Client: What surface of the target does this binder cover?

Consultant: Mainly one face of a helix in a DUF488 domain-containing protein from Alphaproteobacteria, where hydrophobic and acidic side chains lie beside a short strand. The structures and binding outcomes here are all computed predictions, not measurements.

Client: The target sequence is: MQIVTIGYEGATPEAFDRALLDAGVEMVVDVRAMAISRRKGFAKTALRERLASHGINYLHLKGLGDPKPGREAARAGDFARFQRIFGAHMRTCEALADLAILKDLVARQIIALVCYEANAAECHRTVVARAVASSCDCEIVHLGLSGGARIERRRADHRAGEGLAAA

The starting design, a 79-residue helical minibinder, is: MSEIEKFYERRKKTLIEVAKEAFKELKEEGASEEELKEKLRKVIKSFIKADSKLGYNPEELEELYLRSYKEIFDFAVSQ

Predicted starting complex, target first:
């Protein structure tokens, strides 16, 4: 199984959509707490309609969004505080219900998690992707806008020191 | 079996697993049976709200969960 992540920071709508198409993404799951954007073409309605024109489905799972205190912590560079706040959020009923939807979708099709940040490393979408991968043998594919991808394997017990594999 | 019932049967299994984890924490904190039941109602409500985003009728989902409530609770409380 595979889960894709992508951020639209610094992207044109065309480059963003091309990356999704080249990766074979069938559905975008929007994990923003608020699906609004100063960037043209990335607010909820505009994004959904444009993706539909490519045959890509759209679903907003707001319960998987980073709450305001977590967003503030990440913006301040306090990633330990971000991890605590978002970790606690991921245990709420709202987050768990949306996570259950996401796990079911990932089992049946190629899903891309979408949020703003270009760098996945400290973004909540990576925490969400790892939460899905903890329950399955799953590759996490972090798309870059320059056409590169970074792959994170979730079975670190497969072989120590092989790529980004993790248990 | 209808499409919503097929979906519900998969969803129910997932909901039971979520409830089990929540019950484990609440039991460690000394929660009563009534508190566990109230937690299950909140989990079900959250799942119905989430699943309605997929286009399923929330009233039909609620009816399915209510029919199985005791079964769900009993499985979730078991270890």
């Amino acid at each position: 199984m595979q889960i894709v992540t992508i951020g639209y920071e610094g992207a044109t709508p065309e480059a963003f959509d091309r990356a999704l198409l080249d990766a074979g993404v069938e559905m975008v799951v929007d994990v923003r707490a608020m699906a609004i954007s100063r960037r043209k073409g990335f607010a909820k309605t505009a994004l959904r309609e444009r993706l539909a024109s490519h045959g890509i489905n759209y679903l907003h799972l707001k319960g998987l969004g980073d709450p305001k205190p977590g967003r503030e912590a990440a913006r301040a560079g306090d990633f330990a505080r971000f991890q605590r706040i978002f970790g606690a959020h991921m245990r709420t009923c709202e987050a768990l219900a949306d996570l259950a939807i996401l796990k079911d979708l990932v089992a049946r099709q190629i899903i891309a998690l979408v949020c703003y940040e270009a760098n996945a490393a400290e973004c909540h979408r990576t925490v969400v992707a790892r939460a899905v991968a903890s329950s399955c043998d799953c590759e996490i594919v972090h798309l870059g806008l320059s056409g590169g991808a970074r792959i994170e394997r979730r079975r670190a017990d497969h072989r120590a020191g092989e790529g980004l594999a993790a248990a | 079996m209808s499409e919503i019932e097929k979906f519900y049967e998969r969803r129910k299994k997932t909901l039971i697993e979520v409830a089990k984890e929540a019950f484990k924490e609440l039991k460690e904190e000394g929660a009563s049976e009534e508190e566990l039941k109230e937690k299950l109602r909140k989990v079900i409500k959250s799942f119905i709200k989430a699943d309605s985003k997929l286009g399923y009728n929330p009233e039909e989902l609620e009816e399915l969960y209510l029919r199985s409530y005791k079964e769900i609770f009993d499985f979730a409380v078991s270890q």

On the binder, Arg10 in the first helix forms a salt bridge with target Asp104, near the like-charged Arg108, and Lys53 in the second pairs with target Asp98. Does changing arginine 10 to lysine and lysine 53 to tryptophan make it less effective?

Consultant: Yes, predicted binding is weaker. Lys10 only grazes Asp104, while Trp53 lies against target Met27, Asn57 and Leu59. The binder shifts, gaining some contacts but losing those of its Ser46, Ala50 and Leu54. Losing both original salt bridges may be the cause, though the substitutions cannot be judged separately.

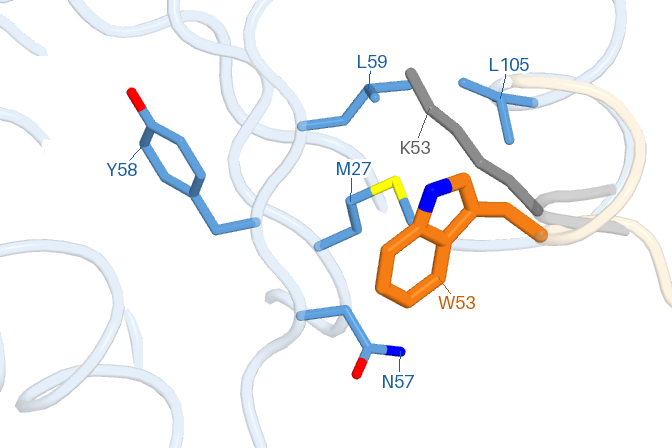
Lysine 53 to tryptophan near target Met27, Asn57 and Leu59, with the old binder laid onto the new pose, the old side chain gray, the new orange and target residues blue. Only one of the repeated predictions is pictured each time, with dashes for its possible hydrogen bonds; the text counts only contacts that most of the models share.

Client: Binder Arg11 brushes target Ala100, Ile101 and Asp104, and Leu54 rests on Ile101. Would arginine 11 to lysine with leucine 54 to aspartate improve on the working design?

Consultant: No, the prediction is a large setback, with no reliable placement on the target. Putting a carboxylate against hydrophobic Ile101 is a plausible cost, but Lys11 could contribute too.

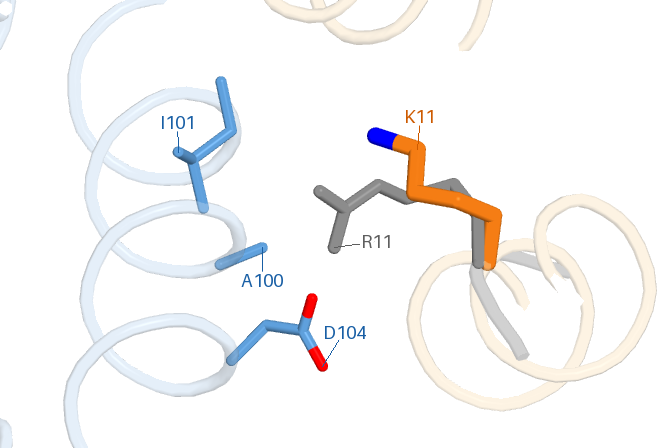
Arginine 11 to lysine near target Ala100, Ile101 and Asp104, with the variant laid onto the earlier pose.

Client: Binder Ala50 sits against target Ala97 and Ile101. Does alanine 50 to glycine help it stick?

Consultant: No, modelled binding is far worse, and the pose becomes uncertain. Glycine probably both removes a snug methyl group and loosens the second helix.

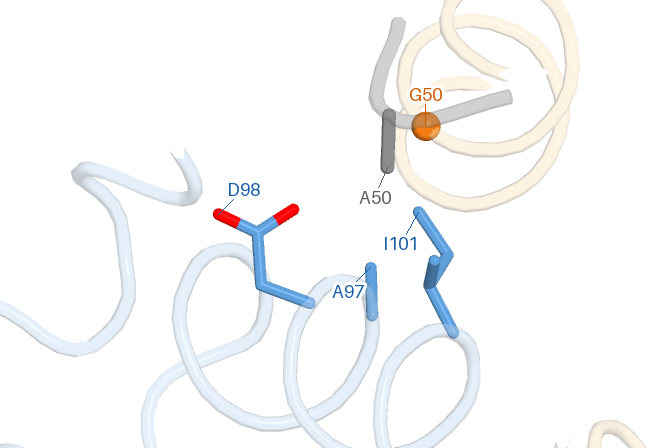
Alanine 50 to glycine near target Ala97, Asp98 and Ile101.

Client: Its neighbor Asp51 just reaches target Ile101. Does aspartate 51 to phenylalanine weaken the binder?

Consultant: Yes, greatly, in the prediction. No convincing complex emerges. A ring might seem a good partner for isoleucine, but there may be too little room.

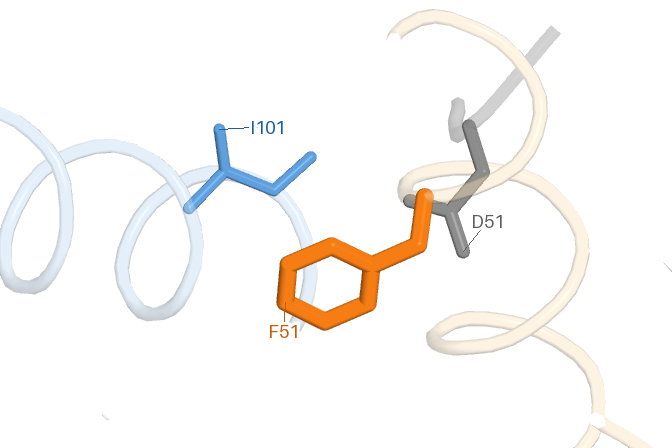
Aspartate 51 to phenylalanine beside target Ile101.

Client: From that same light contact, would aspartate 51 to lysine be an upgrade?

Consultant: No, it is a major predicted setback, again without a dependable pose. Both replacements are larger and remove the negative charge, so either property could matter. Aspartate's faint contact does not explain the effect.

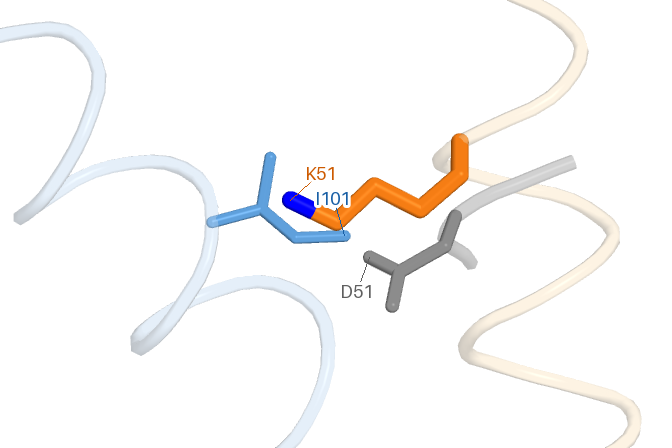
Aspartate 51 to lysine beside target Ile101.

Client: Binder Phe47 covers target Ala97, and Lys53 pairs with Asp98. Do phenylalanine 47 to arginine and lysine 53 to arginine tighten binding?

Consultant: No, computed binding is much poorer, with no trustworthy arrangement. Arg53 keeps its charge, whereas Arg47 brings one to a hydrophobic patch. That makes position 47 the likelier culprit, although this pair cannot settle it.

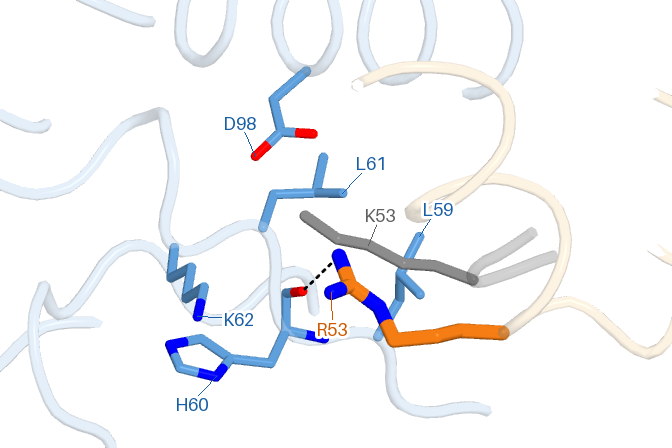
Lysine 53 to arginine near target Leu59, His60, Leu61, Lys62 and Asp98.

Client: Binder Ser46 lies against target Cys93. Is the binder less effective with serine 46 to glycine?

Consultant: Yes, it is expected to be far less effective, and its position is unresolved. As at position 50, glycine may cost both a close contact and helix stability.

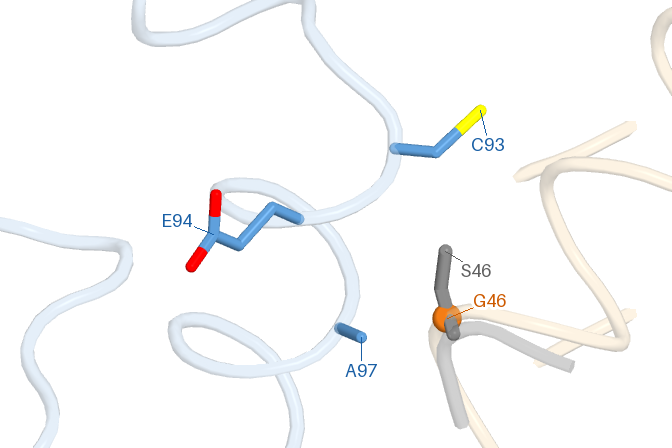
Serine 46 to glycine near target Cys93, Glu94 and Ala97.

Client: Back to binder Leu54, on target Ile101. Would adopting leucine 54 to isoleucine move us forward?

Consultant: Yes, it is a large predicted improvement, and this variant becomes the working design. Ile54 keeps Ile101 and also meets Leu59 on the target's strand. Branching nearer the backbone seems to let an equally hydrophobic side chain fit between helix and strand.

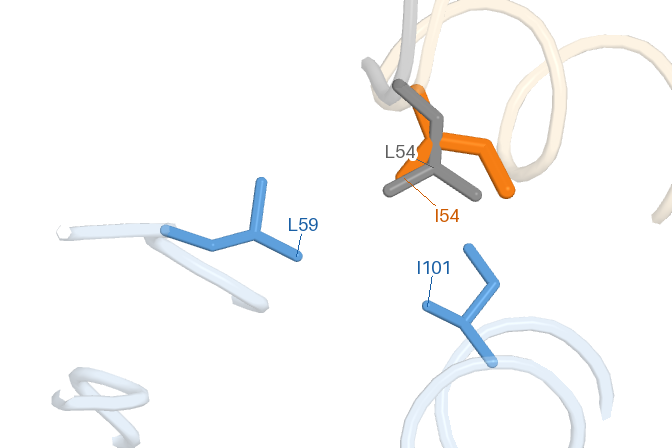
Leucine 54 to isoleucine beside target Leu59 and Ile101.

Client: Binder Lys53 still pairs with target Asp98. Does lysine 53 to isoleucine give a better grip?

Consultant: No, the modelled grip is much worse. Ile53 merely skims target Tyr58 and Leu59, and the binder moves. Its Val18, Glu21 and Ala22 gain contacts, while Arg11, Ser46 and Ala50 lose some. The salt bridge may hold the helices in register.

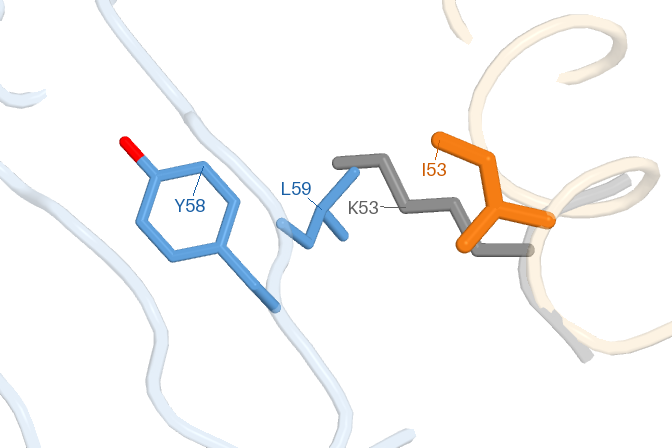
Lysine 53 to isoleucine near target Tyr58 and Leu59, with the old binder laid onto the new pose.

Client: Earlier in the second helix, binder Lys39 grazes target Cys93. Does lysine 39 to isoleucine reduce binding?

Consultant: Yes, predicted binding falls sharply. Ile39 makes no lasting target contact. It may be too short, though losing so light a touch hardly explains the size of the drop.

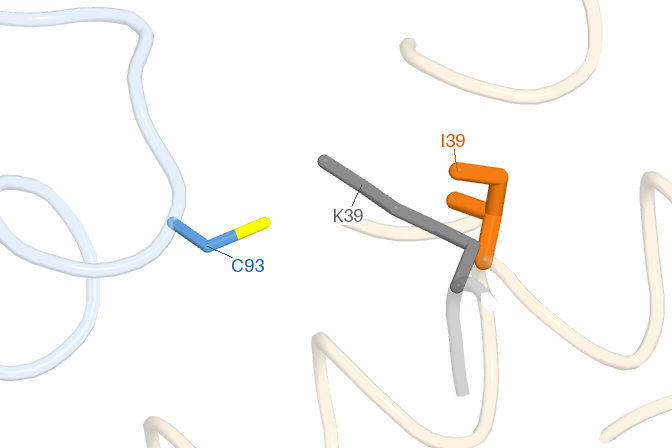
Lysine 39 to isoleucine near target Cys93.

Client: For that same lysine at the edge of Cys93, would lysine 39 to tyrosine beat the working design?

Consultant: No, it is a lateral change in the prediction, so lysine stays. Tyr39 settles against Cys93, binder Arg11 hydrogen-bonds to the backbone of target Ala100, and binder Phe47 adds contacts with Leu96 and Ala100, all without net benefit. Reach may matter more here than charge.

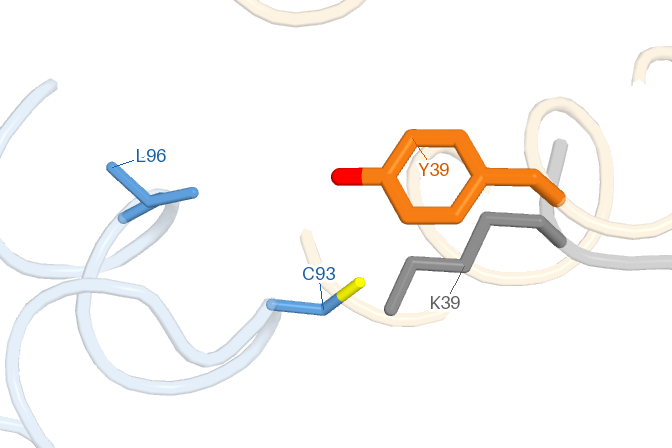
Lysine 39 to tyrosine near target Cys93 and Leu96.

Client: With binder Phe47 over target Ala97, does phenylalanine 47 to tryptophan strengthen the hold?

Consultant: No, computed binding is far weaker, and the binder cannot be placed with confidence. Tryptophan may be too bulky and arginine too polar for a spot that suits phenylalanine.

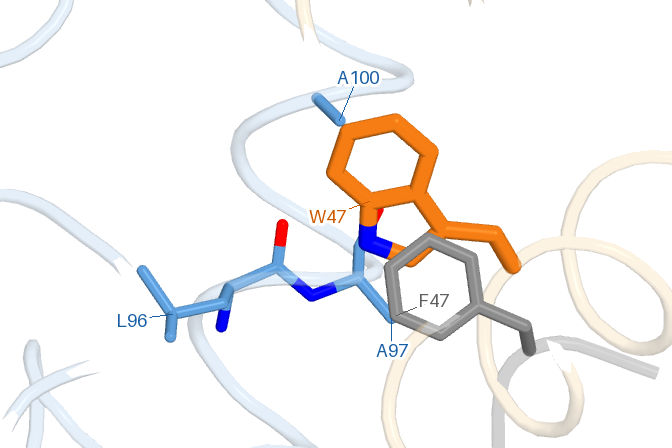
Phenylalanine 47 to tryptophan near target Leu96, Ala97 and Ala100.

Client: Returning to the binder's salt bridge with target Asp98, does lysine 53 to glutamate impair binding?

Consultant: Yes, severely, according to the prediction. The pose shifts and Glu53 pairs with target Lys44 instead. Tryptophan, isoleucine and glutamate variants all lose the Asp98 pairing and move, which suggests that this particular bridge anchors the binder.

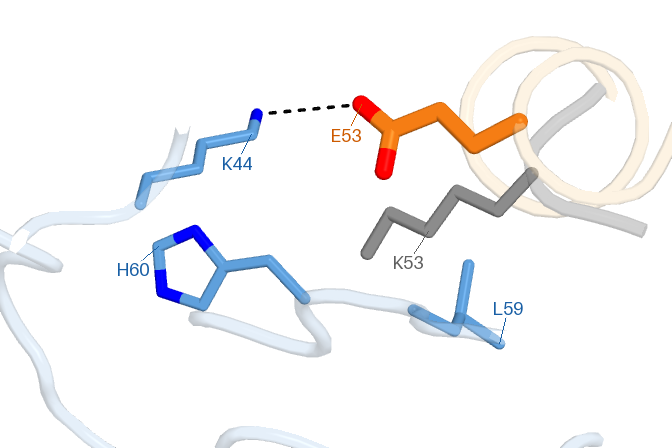
Lysine 53 to glutamate near target Lys44, Leu59 and His60, with the old binder laid onto the new pose.

Client: In the working design, Arg11 leans on target Ala100 and forms a salt bridge with Asp104. Would arginine 11 to methionine be a step up?

Consultant: Yes, it is a predicted improvement, and it is carried forward. Met11 contacts Ala100 and Ile101, while binder Phe7 gains Ile101, and binder Thr14 and Phe47 gain Ala100. A flexible nonpolar chain apparently lets the helices close around this hydrophobic patch, outweighing the lost bridge.

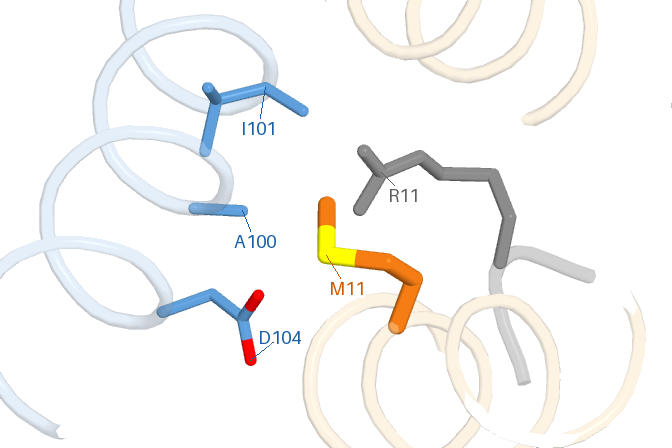
Arginine 11 to methionine near target Ala100, Ile101 and Asp104.

Client: Ser68, in the binder's third helix, has no regular target contact. Does serine 68 to asparagine improve adhesion?

Consultant: No, modelled binding stays roughly where it is, and serine remains. Asn68 also stays clear of the target, so this polar exchange probably has little to affect.

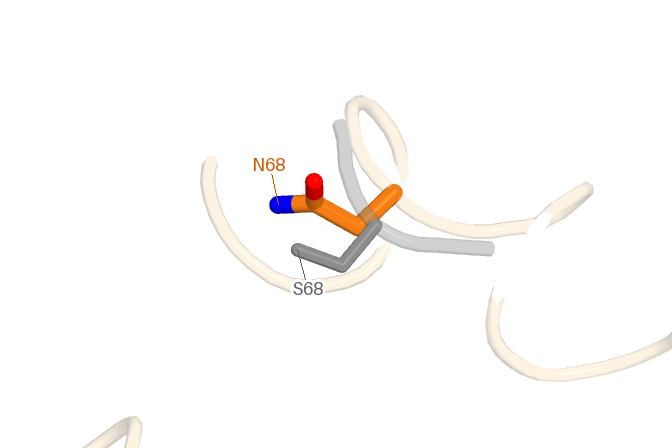
Serine 68 to asparagine, with no target residue close enough to draw.

Client: Val18, in the binder's first helix, meets target Leu96. Does valine 18 to leucine make it less effective?

Consultant: Yes, it is predicted to be less effective. Leu18 meets the same residue, so the contacts offer no clear explanation. The extra length may crowd a spot that valine already fills.

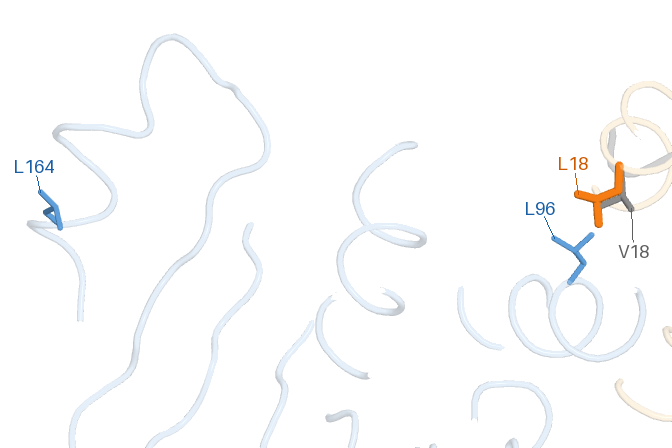
Valine 18 to leucine near target Leu96 and Leu164.

Client: Binder Tyr8 makes no consistent target contact, and Val43 now only brushes target Cys93. Would tyrosine 8 to phenylalanine with valine 43 to leucine improve the working design?

Consultant: Yes, the pair is a predicted improvement, and both are kept. Leu43 sits more fully against Cys93, while Phe8 stays off the target. Leucine's longer reach is a plausible reason, but Phe8 could help within the binder, and neither is tried alone.

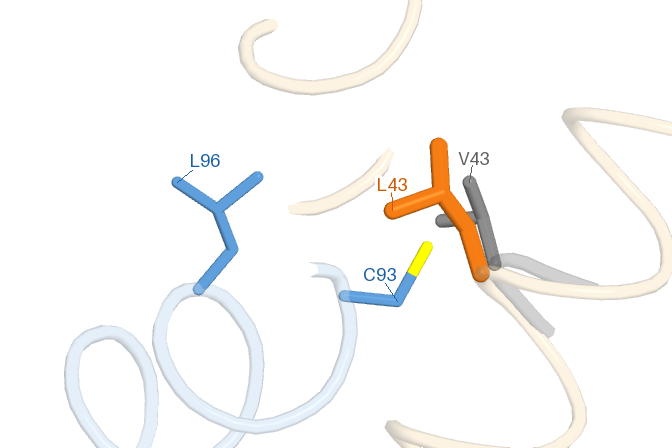
Valine 43 to leucine near target Cys93 and Leu96.

Client: Binder Lys42 makes glancing contact with target Cys93. Does lysine 42 to alanine help it hold on?

Consultant: No, expected binding is about the same, so lysine stays. Ala42 makes a similarly faint contact, suggesting that the long charged chain adds little.

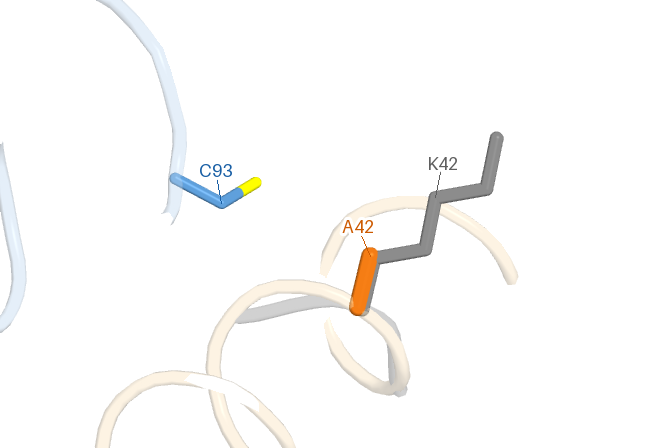
Lysine 42 to alanine near target Cys93.

Client: Which design comes out best overall?

Consultant: The one combining tyrosine 8 to phenylalanine, arginine 11 to methionine, valine 43 to leucine and leucine 54 to isoleucine. Its interface is confidently modelled, and it is predicted to bind far better than the start.

Its sequence is: MSEIEKFFERMKKTLIEVAKEAFKELKEEGASEEELKEKLRKLIKSFIKADSKIGYNPEELEELYLRSYKEIFDFAVSQ

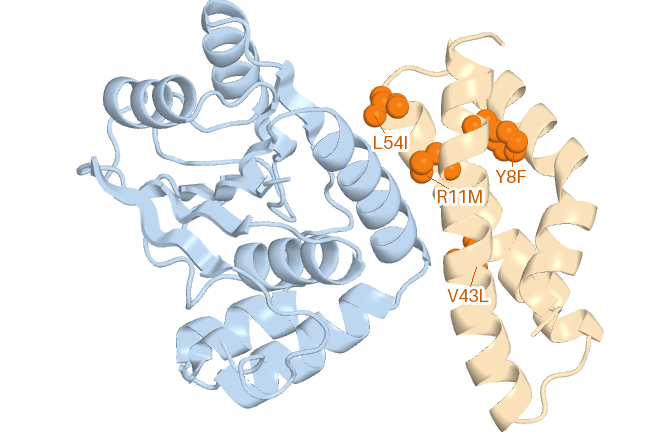
The whole final complex, with the target pale blue, the binder pale orange and side chains that differ from the start as orange spheres.

Client: So what does this target want from a binder?

Consultant: The predictions favor closely fitted, largely nonpolar cover over target Cys93, Leu96, Ala97, Ala100 and Ile101. The binder's first helix supplies Phe7, a flexible Met11, Thr14 and a compact Val18. Its second supplies a long side chain at 39, Leu43, small Ser46 and Ala50, and the ring of Phe47. Alongside, binder Lys53 pairs with target Asp98, and binder Arg10 with Asp104. Isoleucine is favored at binder position 54, although its contacts are not prominent in the final complex.

The predictions argue against glycine at binder positions 46 and 50, extra bulk at 18 and 47, isoleucine at 39, phenylalanine or lysine in place of Asp51, and giving up the positive charge at 53. Charges at 47 and 54 also look risky, though each appears only alongside another substitution.